# Mutating an antibody Fv against transcriptional coactivator p15 (PC4)

Target, PC4 from Clostridia: MITINKSGNEQLRIQSGTYKGIEYIDIRVYYYNAAQQEWKPSRKGVAFKRELLLEVVRALEQVAGEHKQQAS

Starting Fv: VH: EVQLVESGGGLVQPGGSLRLSCAASEFTVSSHAMSWVRQAPGKGLEWVSVIYPSGSTYYADSVKGRFTISRDSSKNTLYLQMNSLRAEDTAVYYCAREDENLAFDYWGQGTLVTVSS VL: DIQMTQPPSPLFASVGDRVTITCRASQSIRNYLAWYQQKPGKAPKLLIYKASNLESGVPSRFSGSGSETEFTLTISSLQPDDFATYYCQQYRITSLTFGQGTKVEIK

Predicted starting complex, target first:
């Protein structure tokens, strides 16, 4: 699991899991519940089959390159 | 072991069409990104097209609108439909598999396409 | 598209030489670089992935280095089996472009 701080009360969590024999990647906003003193998943997120991961990574890299090209 | 076997190459006139096939064994073609890569005689490697597990397809600018990559999961086979062929399309055509962390880890032996009048 | 540039061919060398082949990208490819070896009449063979990782079964005399835009393939002591053409390839983004190739020939 990889955690990226989004704000004081929110984290972006990236993790893999298995459901019914299929491996998934989940990218989700977690929020800190002060009353329960624990991080909880929100409805804001996506999950996709691991077989899509290569295409997703390349899409993110493409977006990163387009921003850099536009700025130069 | 993983094997990729290309077929369908041959001699064709400019403006003609060919369909290349790549039969895969020991893995499911629809579970990997699959590409066509070509090499003109005496020249370097040129990426042509990819199909991702999602079904999304992408093409080099030199072949956009003329070539179509596809697959048939029931036959575990990758295809390249080549239309409006030009002399510059003359090449050995390889199919290649990508691993998530490795680039092209397996290649076929290639099939020669010659576009000549 | 990301342009990949290799030095002009051929590169002349003798058995036992330390051979260095460079590859430059027109923009950052982080470490998404592969090196391939190709002999006449054969399909390319993967040597190096992620710029510096040796593919299984590749002799330890091969090594890769670099990141971002500048990359190097090194053969520490050239062997007779190493006379071939070497290609770099970026795989950071789709349009998976190759360098022009560097042919290593006997001096």
């Amino acid at each position: 699991m990889i955690t990226i701080n989004k704000s004081g009360n929110e984290q972006l969590r990236i993790q893999s899991g298995t459901y019914k024999g299929i491996e998934y990647i989940d990218i989700r906003v977690y929020y800190y519940n002060a009353a329960q003193q624990e991080w909880k998943p929100s409805r804001k997120g996506v999950a996709f089959k691991r077989e899509l991961l290569l295409e997703v990574v390349r899409a993110l890299e493409q977006v990163a390159g387009e921003h850099k090209q536009q700025a130069s | 072991e993983v094997q990729l076997v290309e077929s369908g190459g041959g001699l064709v006139q400019p403006g003609g069409s060919l369909r290349l096939s790549c039969a895969a064994s020991e893995f499911t073609v629809s579970s990997h990104a699959m590409s066509w890569v070509r090499q003109a005689p005496g020249k370097g490697l040129e990426w042509v097209s990819v199909i991702y597990p999602s079904g999304s397809t992408y093409y080099a600018d030199s072949v956009k609108g003329r070539f179509t990559i596809s697959r048939d999961s029931s036959k575990n086979t990758l295809y390249l439909q080549m239309n409006s062929l030009r002399a510059e399309d003359t090449a050995v055509y390889y199919c290649a598999r990508e691993d998530e962390n490795l680039a092209f880890d397996y290649w076929g032996q290639g099939t020669l396409v010659t576009v000549s009048s | 598209d990301i342009q990949m540039t290799q030095p002009p061919s051929p590169l002349f060398a003798s058995v036992g030489d330390r051979v260095t082949i460079t590859c430059r990208a027109s923009q950052s490819i982080r470490n998404y670089l592969a090196w391939y070896q190709q002999k006449p009449g054969k399909a390319p063979k993967l040597l190096i992935y992620k710029a510096s990782n040796l593919e299984s079964g590749v002799p330890s005399r091969f090594s890769g280095s670099g990141s971002e835009t500048e990359f190097t393939l090194t053969i520490s002591s050239l062997q007779p089996d190493d006379f071939a053409t070497y290609y770099c390839q970026q795989y950071r983004i789709t349009s998976l472009t190759f360098g022009q190739g560097t042919k290593v020939e006997i001096k």

The site lay on a helical stretch of the target from Arg50 to Gly65, with Lys68 in a loop beyond. Binder residues are marked VH or VL and numbered sequentially along each chain; unmarked residues are the target's. All structures and binding effects here were computed, not measured. Each mutant was compared with the reference, the best design up to that point.

## 1. VL T94F

VL Thr94, in CDR-L3, only grazed Arg58 and Gln62. Predicted affinity decreased. The mutant had no reliable pose, so crowding by the larger ring was only a possible explanation.

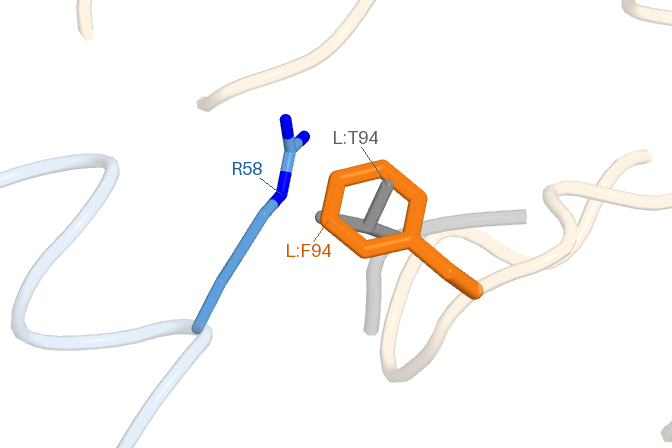
VL T94F laid onto the reference pose near Arg58, with the old side chain gray, the new one orange and target residues blue. Each close-up shows one of several predicted models, with close polar atoms joined by dashes; the description keeps to bonds found in a majority of the models.

## 2. VH E100L + VL R92Y

VH Glu100 in CDR-H3 formed a salt bridge with Arg50, and VL Arg92 in CDR-L3 packed against Glu61 and paired with its charge. The mutations decreased predicted affinity and left the binding mode uncertain. Neither neutral replacement could keep a salt bridge, and either loss might have mattered.

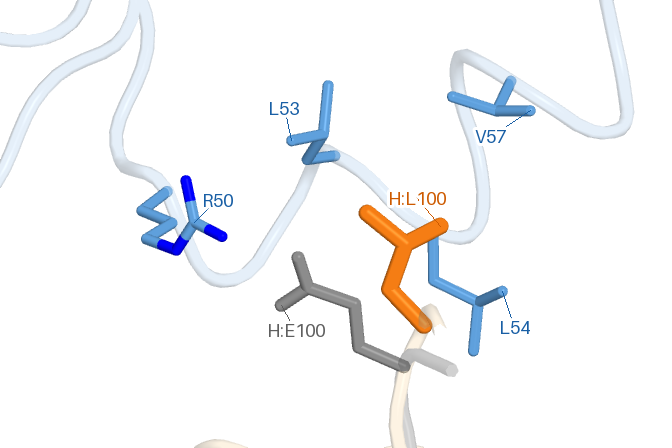
VH E100L with Arg50, Leu53, Leu54 and Val57.

## 3. VH L102F + VL I93G

VH Leu102 in CDR-H3 had no consistent target contact, while VL Ile93 in CDR-L3 rested against Glu61 and Gln62. Predicted affinity decreased, and no dependable pose emerged. Glycine removed a packing side chain, a plausible cost, though this pair could not separate the two effects.

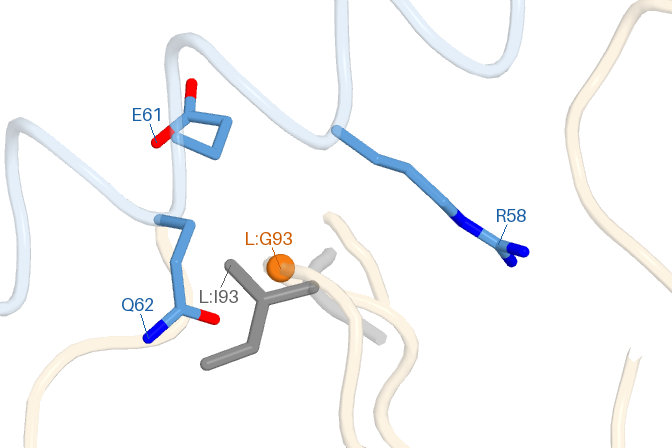
VL I93G with Arg58, Glu61 and Gln62.

## 4. VH E98H

VH Glu98 in CDR-H3 lay against Leu54 and formed a salt bridge with Arg58. Histidine brought a decrease in predicted affinity. The complex could not be modelled with confidence; the rigid, mostly neutral ring may have fitted poorly between these residues.

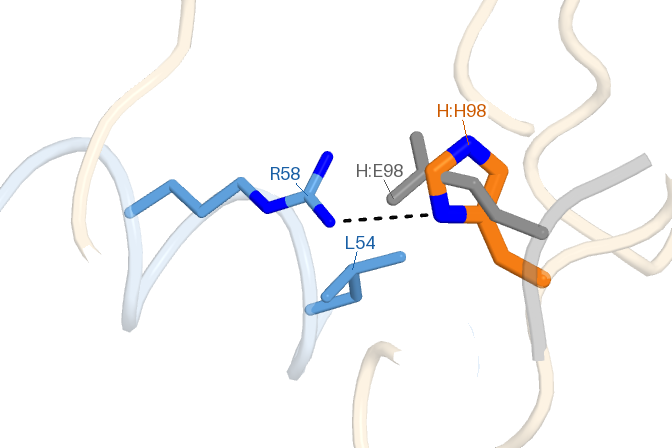
VH E98H with Leu54 and Arg58.

## 5. VH S56N + VH L102F

VH Ser56 in CDR-H2 hydrogen-bonded to Glu55, and VH Leu102 made no lasting contact. Predicted affinity increased, and this mutant became the reference. VH Asn56, also a hydrogen-bond donor, kept the bond to Glu55, while VH Phe102 still had no stable contact. VL Tyr32 gained packing on Val57, and VL Ile93 lost its packing on Gln62. The Fv may have settled differently on the helix, but neither mutation could be credited alone.

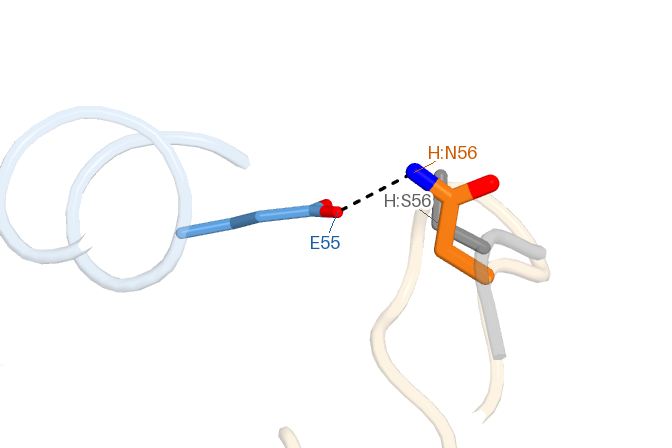
VH S56N with Glu55.

## 6. VH S54H + VL L96Y

VH Ser54 in CDR-H2 hydrogen-bonded to Glu55, and VL Leu96 in CDR-L3 lightly touched Arg58. A large decrease in predicted affinity followed, with no trustworthy pose. Both mutations introduced rings, perhaps where space was limited.

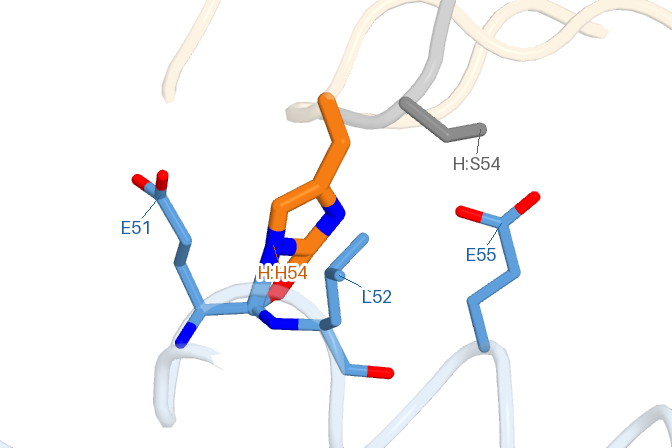
VH S54H with Glu51, Leu52 and Glu55.

## 7. VH Y52R + VH E98S

VH Tyr52 in CDR-H2 packed on Leu54 and Glu55 and hydrogen-bonded to Arg58; VH Glu98 also contacted Leu54 and Arg58. Predicted affinity decreased sharply. No pose was convincing, but swapping an aromatic ring for a positive charge near Arg58, while shortening its acidic partner, probably cost both packing and charge complementarity.

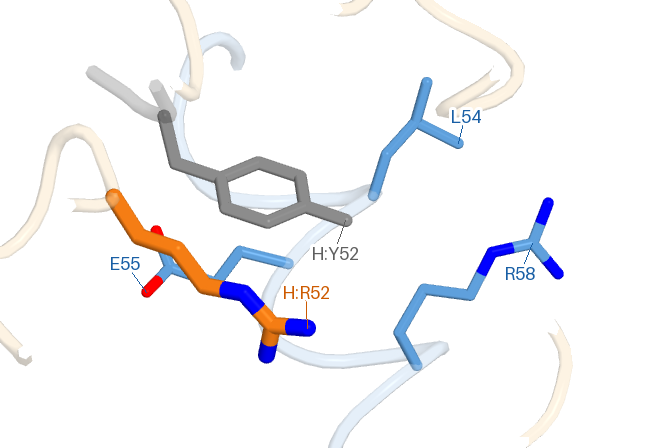
VH Y52R with Leu54, Glu55 and Arg58.

## 8. VH E100A + VL R30Q

VH Glu100 paired with Arg50, while VL Arg30 in CDR-L1 packed on Glu61 and formed a salt bridge with it. Together the mutations greatly decreased predicted affinity, leaving the pose unresolved. As in mutant 2, neutralizing partners at both ends of the site was the likely cause.

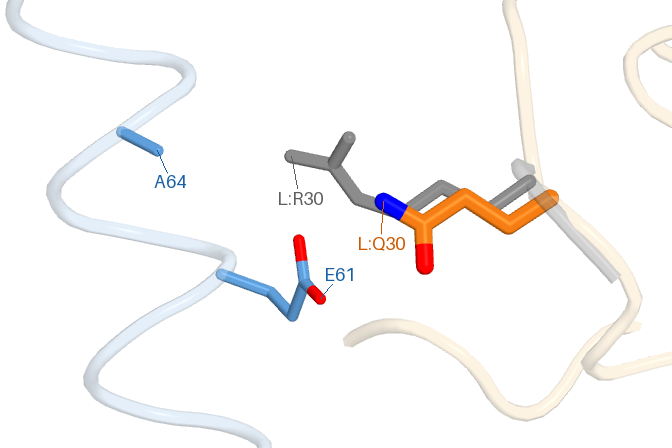
VL R30Q with Glu61 and Ala64.

## 9. VH S54R + VH N56D

VH Ser54 and VH Asn56 both hydrogen-bonded to Glu55. Predicted affinity decreased steeply, and the Fv could not be placed reliably. Aspartate would be expected to repel Glu55, and arginine, despite its complementary charge, may have been too large.

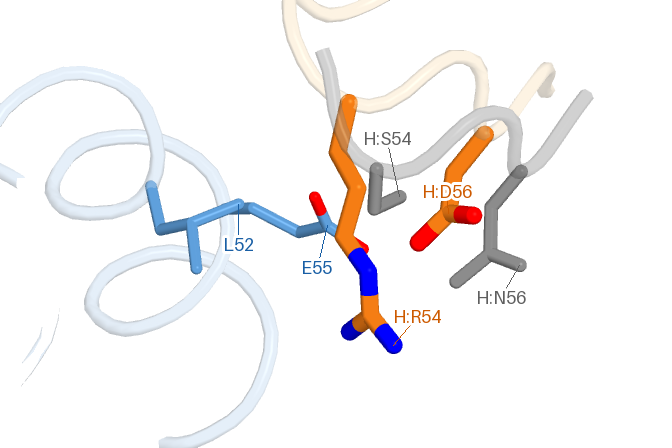
VH S54R + VH N56D with Leu52 and Glu55.

## 10. VL R30I + VL I93Y

VL Arg30 and VL Ile93 both packed against Glu61, the arginine adding a salt bridge. The result was a large decrease in predicted affinity, without a credible pose. The lost charge or the added tyrosine bulk could have been responsible.

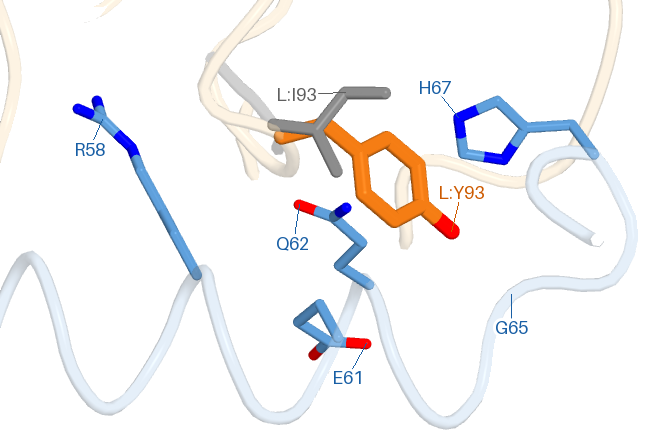
VL I93Y with Arg58, Glu61, Gln62, Gly65 and His67.

## 11. VH E98I + VL Y91A

VH Glu98 packed on Leu54 and paired with Arg58, which VL Tyr91 in CDR-L3 hydrogen-bonded through the backbone. Predicted affinity was essentially unchanged, and the reference was kept. VH Ile98 retained the Leu54 packing without the salt bridge, and VL Ala91 preserved the backbone bond. VH Phe102 gained packing on Val57 and a backbone hydrogen bond to Arg58, possibly offsetting the lost charge pair.

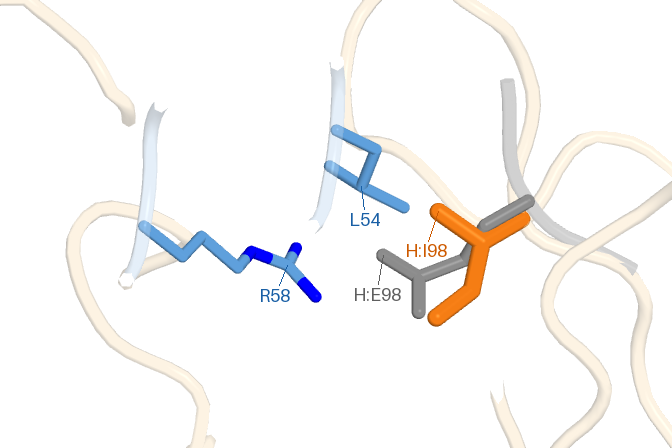
VH E98I with Leu54 and Arg58.

## 12. VL T94F

In this reference, VL Thr94 only brushed Arg58. Predicted affinity decreased greatly, again with no reliable pose. Two decreases on different backgrounds suggested that this marginal contact offered little room for a ring.

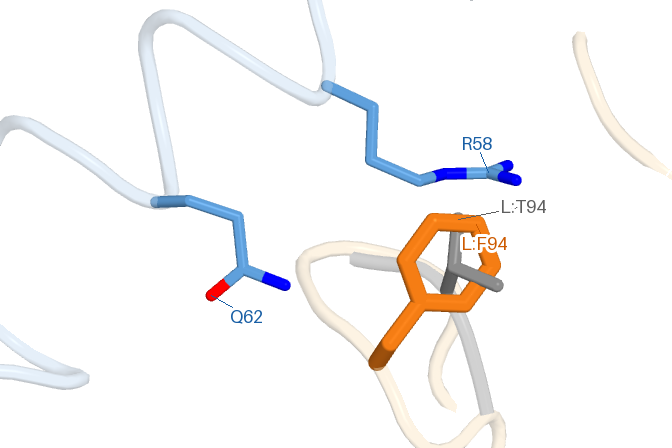
VL T94F with Arg58 and Gln62.

## 13. VL I93G

VL Ile93 packed on Glu61. Glycine on its own decreased predicted affinity. VL Gly93 only skimmed Arg58, Glu61 and Gln62. VH Phe102 gained packing on Val57 and VL Thr94 a hydrogen bond to Gln62, but these apparently did not make up for the lost packing or added loop flexibility.

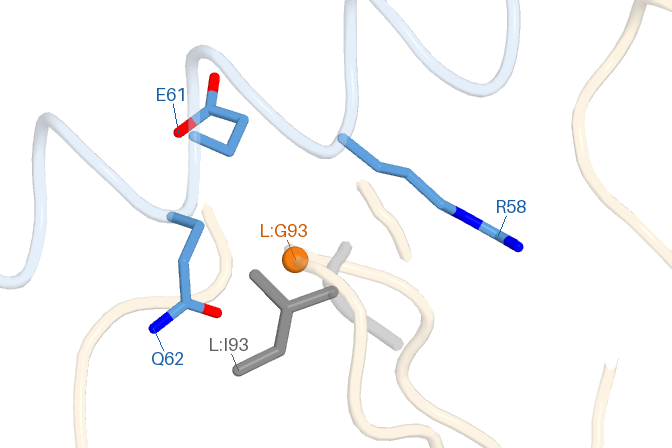
VL I93G with Arg58, Glu61 and Gln62.

## 14. VH H32Y + VH P53A

VH His32 in CDR-H1 had no persistent target contact, and VH Pro53 in CDR-H2 packed on Glu51. Predicted affinity increased, so both mutations were carried into the new reference. VH Tyr32 made no persistent contact either, and VH Ala53 still packed on Glu51. The contacts did not explain the gain.

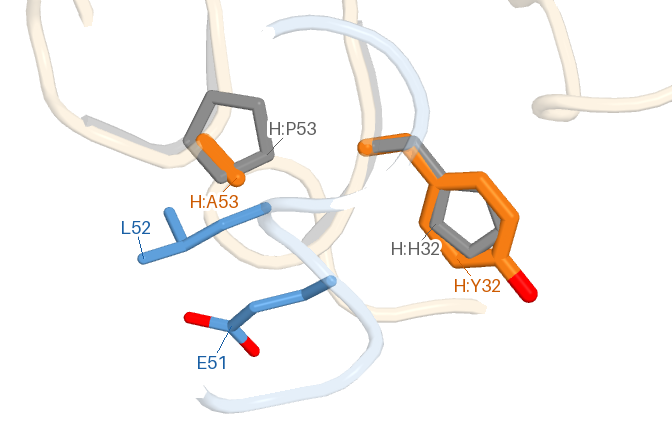
VH H32Y + VH P53A with Glu51 and Leu52.

## 15. VL Y91G

VL Tyr91 made a backbone hydrogen bond to Arg58. Removing its side chain increased predicted affinity, and the mutant became the reference. VL Gly91 kept that bond, while VH Phe102 gained packing on Arg58 and VH Glu100 on Arg50. Losing the ring probably let CDR-H3 settle closer to the helix, consistent with the contacts VH Phe102 gained when alanine occupied this position in mutant 11.

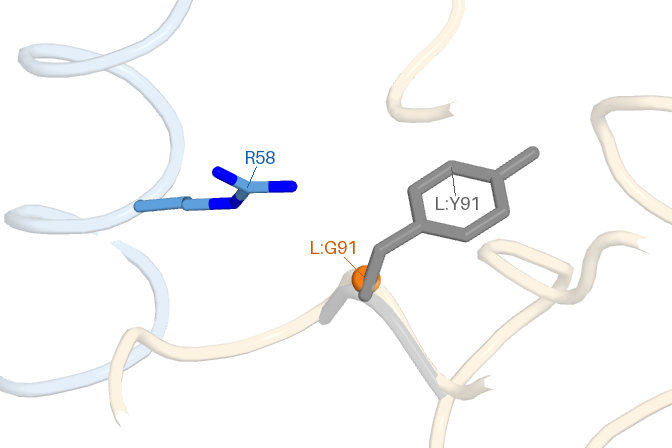
VL Y91G with Arg58.

## 16. VL Y32P + VL L96F

VL Tyr32 in CDR-L1 packed on Val57 and Glu61 and hydrogen-bonded to Glu61; VL Leu96 packed on Arg58. Predicted affinity decreased sharply. VL Phe96 still packed on Arg58, but VL Pro32 had no lasting target contact. Losing the tyrosine's ring and hydroxyl was the likelier cause, though the phenylalanine could have contributed.

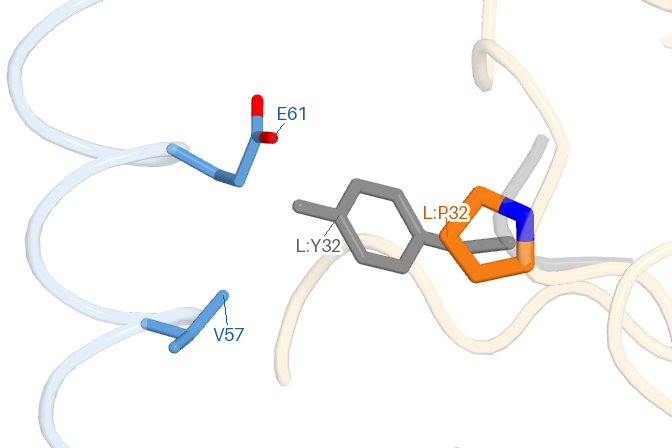
VL Y32P with Val57 and Glu61.

## The final design

Mutant 15 was the best overall, carrying VH H32Y + VH P53A + VH S56N + VH L102F + VL Y91G.

Final Fv: VH: EVQLVESGGGLVQPGGSLRLSCAASEFTVSSYAMSWVRQAPGKGLEWVSVIYASGNTYYADSVKGRFTISRDSSKNTLYLQMNSLRAEDTAVYYCAREDENFAFDYWGQGTLVTVSS VL: DIQMTQPPSPLFASVGDRVTITCRASQSIRNYLAWYQQKPGKAPKLLIYKASNLESGVPSRFSGSGSETEFTLTISSLQPDDFATYYCQQGRITSLTFGQGTKVEIK

Its predicted affinity was greatly increased over the starting Fv, although the modelled interface was only moderately confident. In that model, VH Phe102 packed on Leu54, Val57 and Arg58, and VH Ser31 hydrogen-bonded to Glu51.

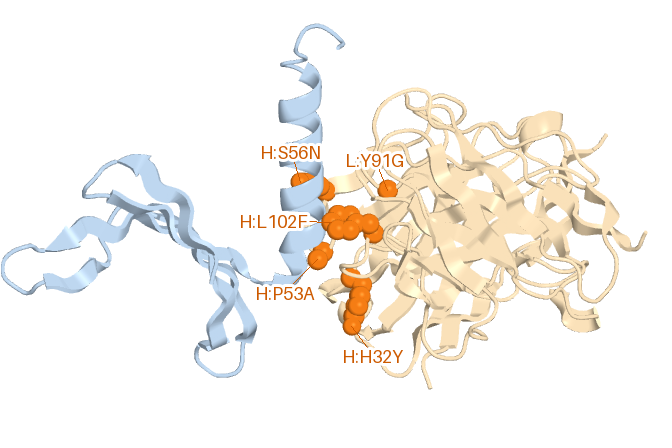
The final complex, with the target pale blue, the binder pale orange and side chains differing from the start as orange spheres.

## What this target wants

The predictions favored complementary charges along the helix: VH Glu100 facing Arg50, VH Glu98 facing Arg58, and VL Arg30 and VL Arg92 facing Glu61. Most were tested only in pairs, and isoleucine was tolerated at VH position 98 alongside VL Y91A. Glu55 suited compact, neutral hydrogen-bond donors at VH positions 54 and 56.

Between these polar contacts, the favored design covered Leu54, Val57 and Arg58 with the rings of VH Tyr52, VH Phe102 and VL Tyr32, with aliphatic packing from VL Ile93 on Glu61 and VL Leu96 on Arg58. VL position 91 bonded through its backbone and did best as glycine.

The predictions disfavored phenylalanine at VL position 94, glycine at VL position 93 and histidine at VH position 98. With less certainty about individual mutations, they also argued against neutralizing the partners of Arg50 and Glu61, replacing VH Tyr52 or VL Tyr32, enlarging VH Ser54 or VL Leu96, and placing an acid beside Glu55.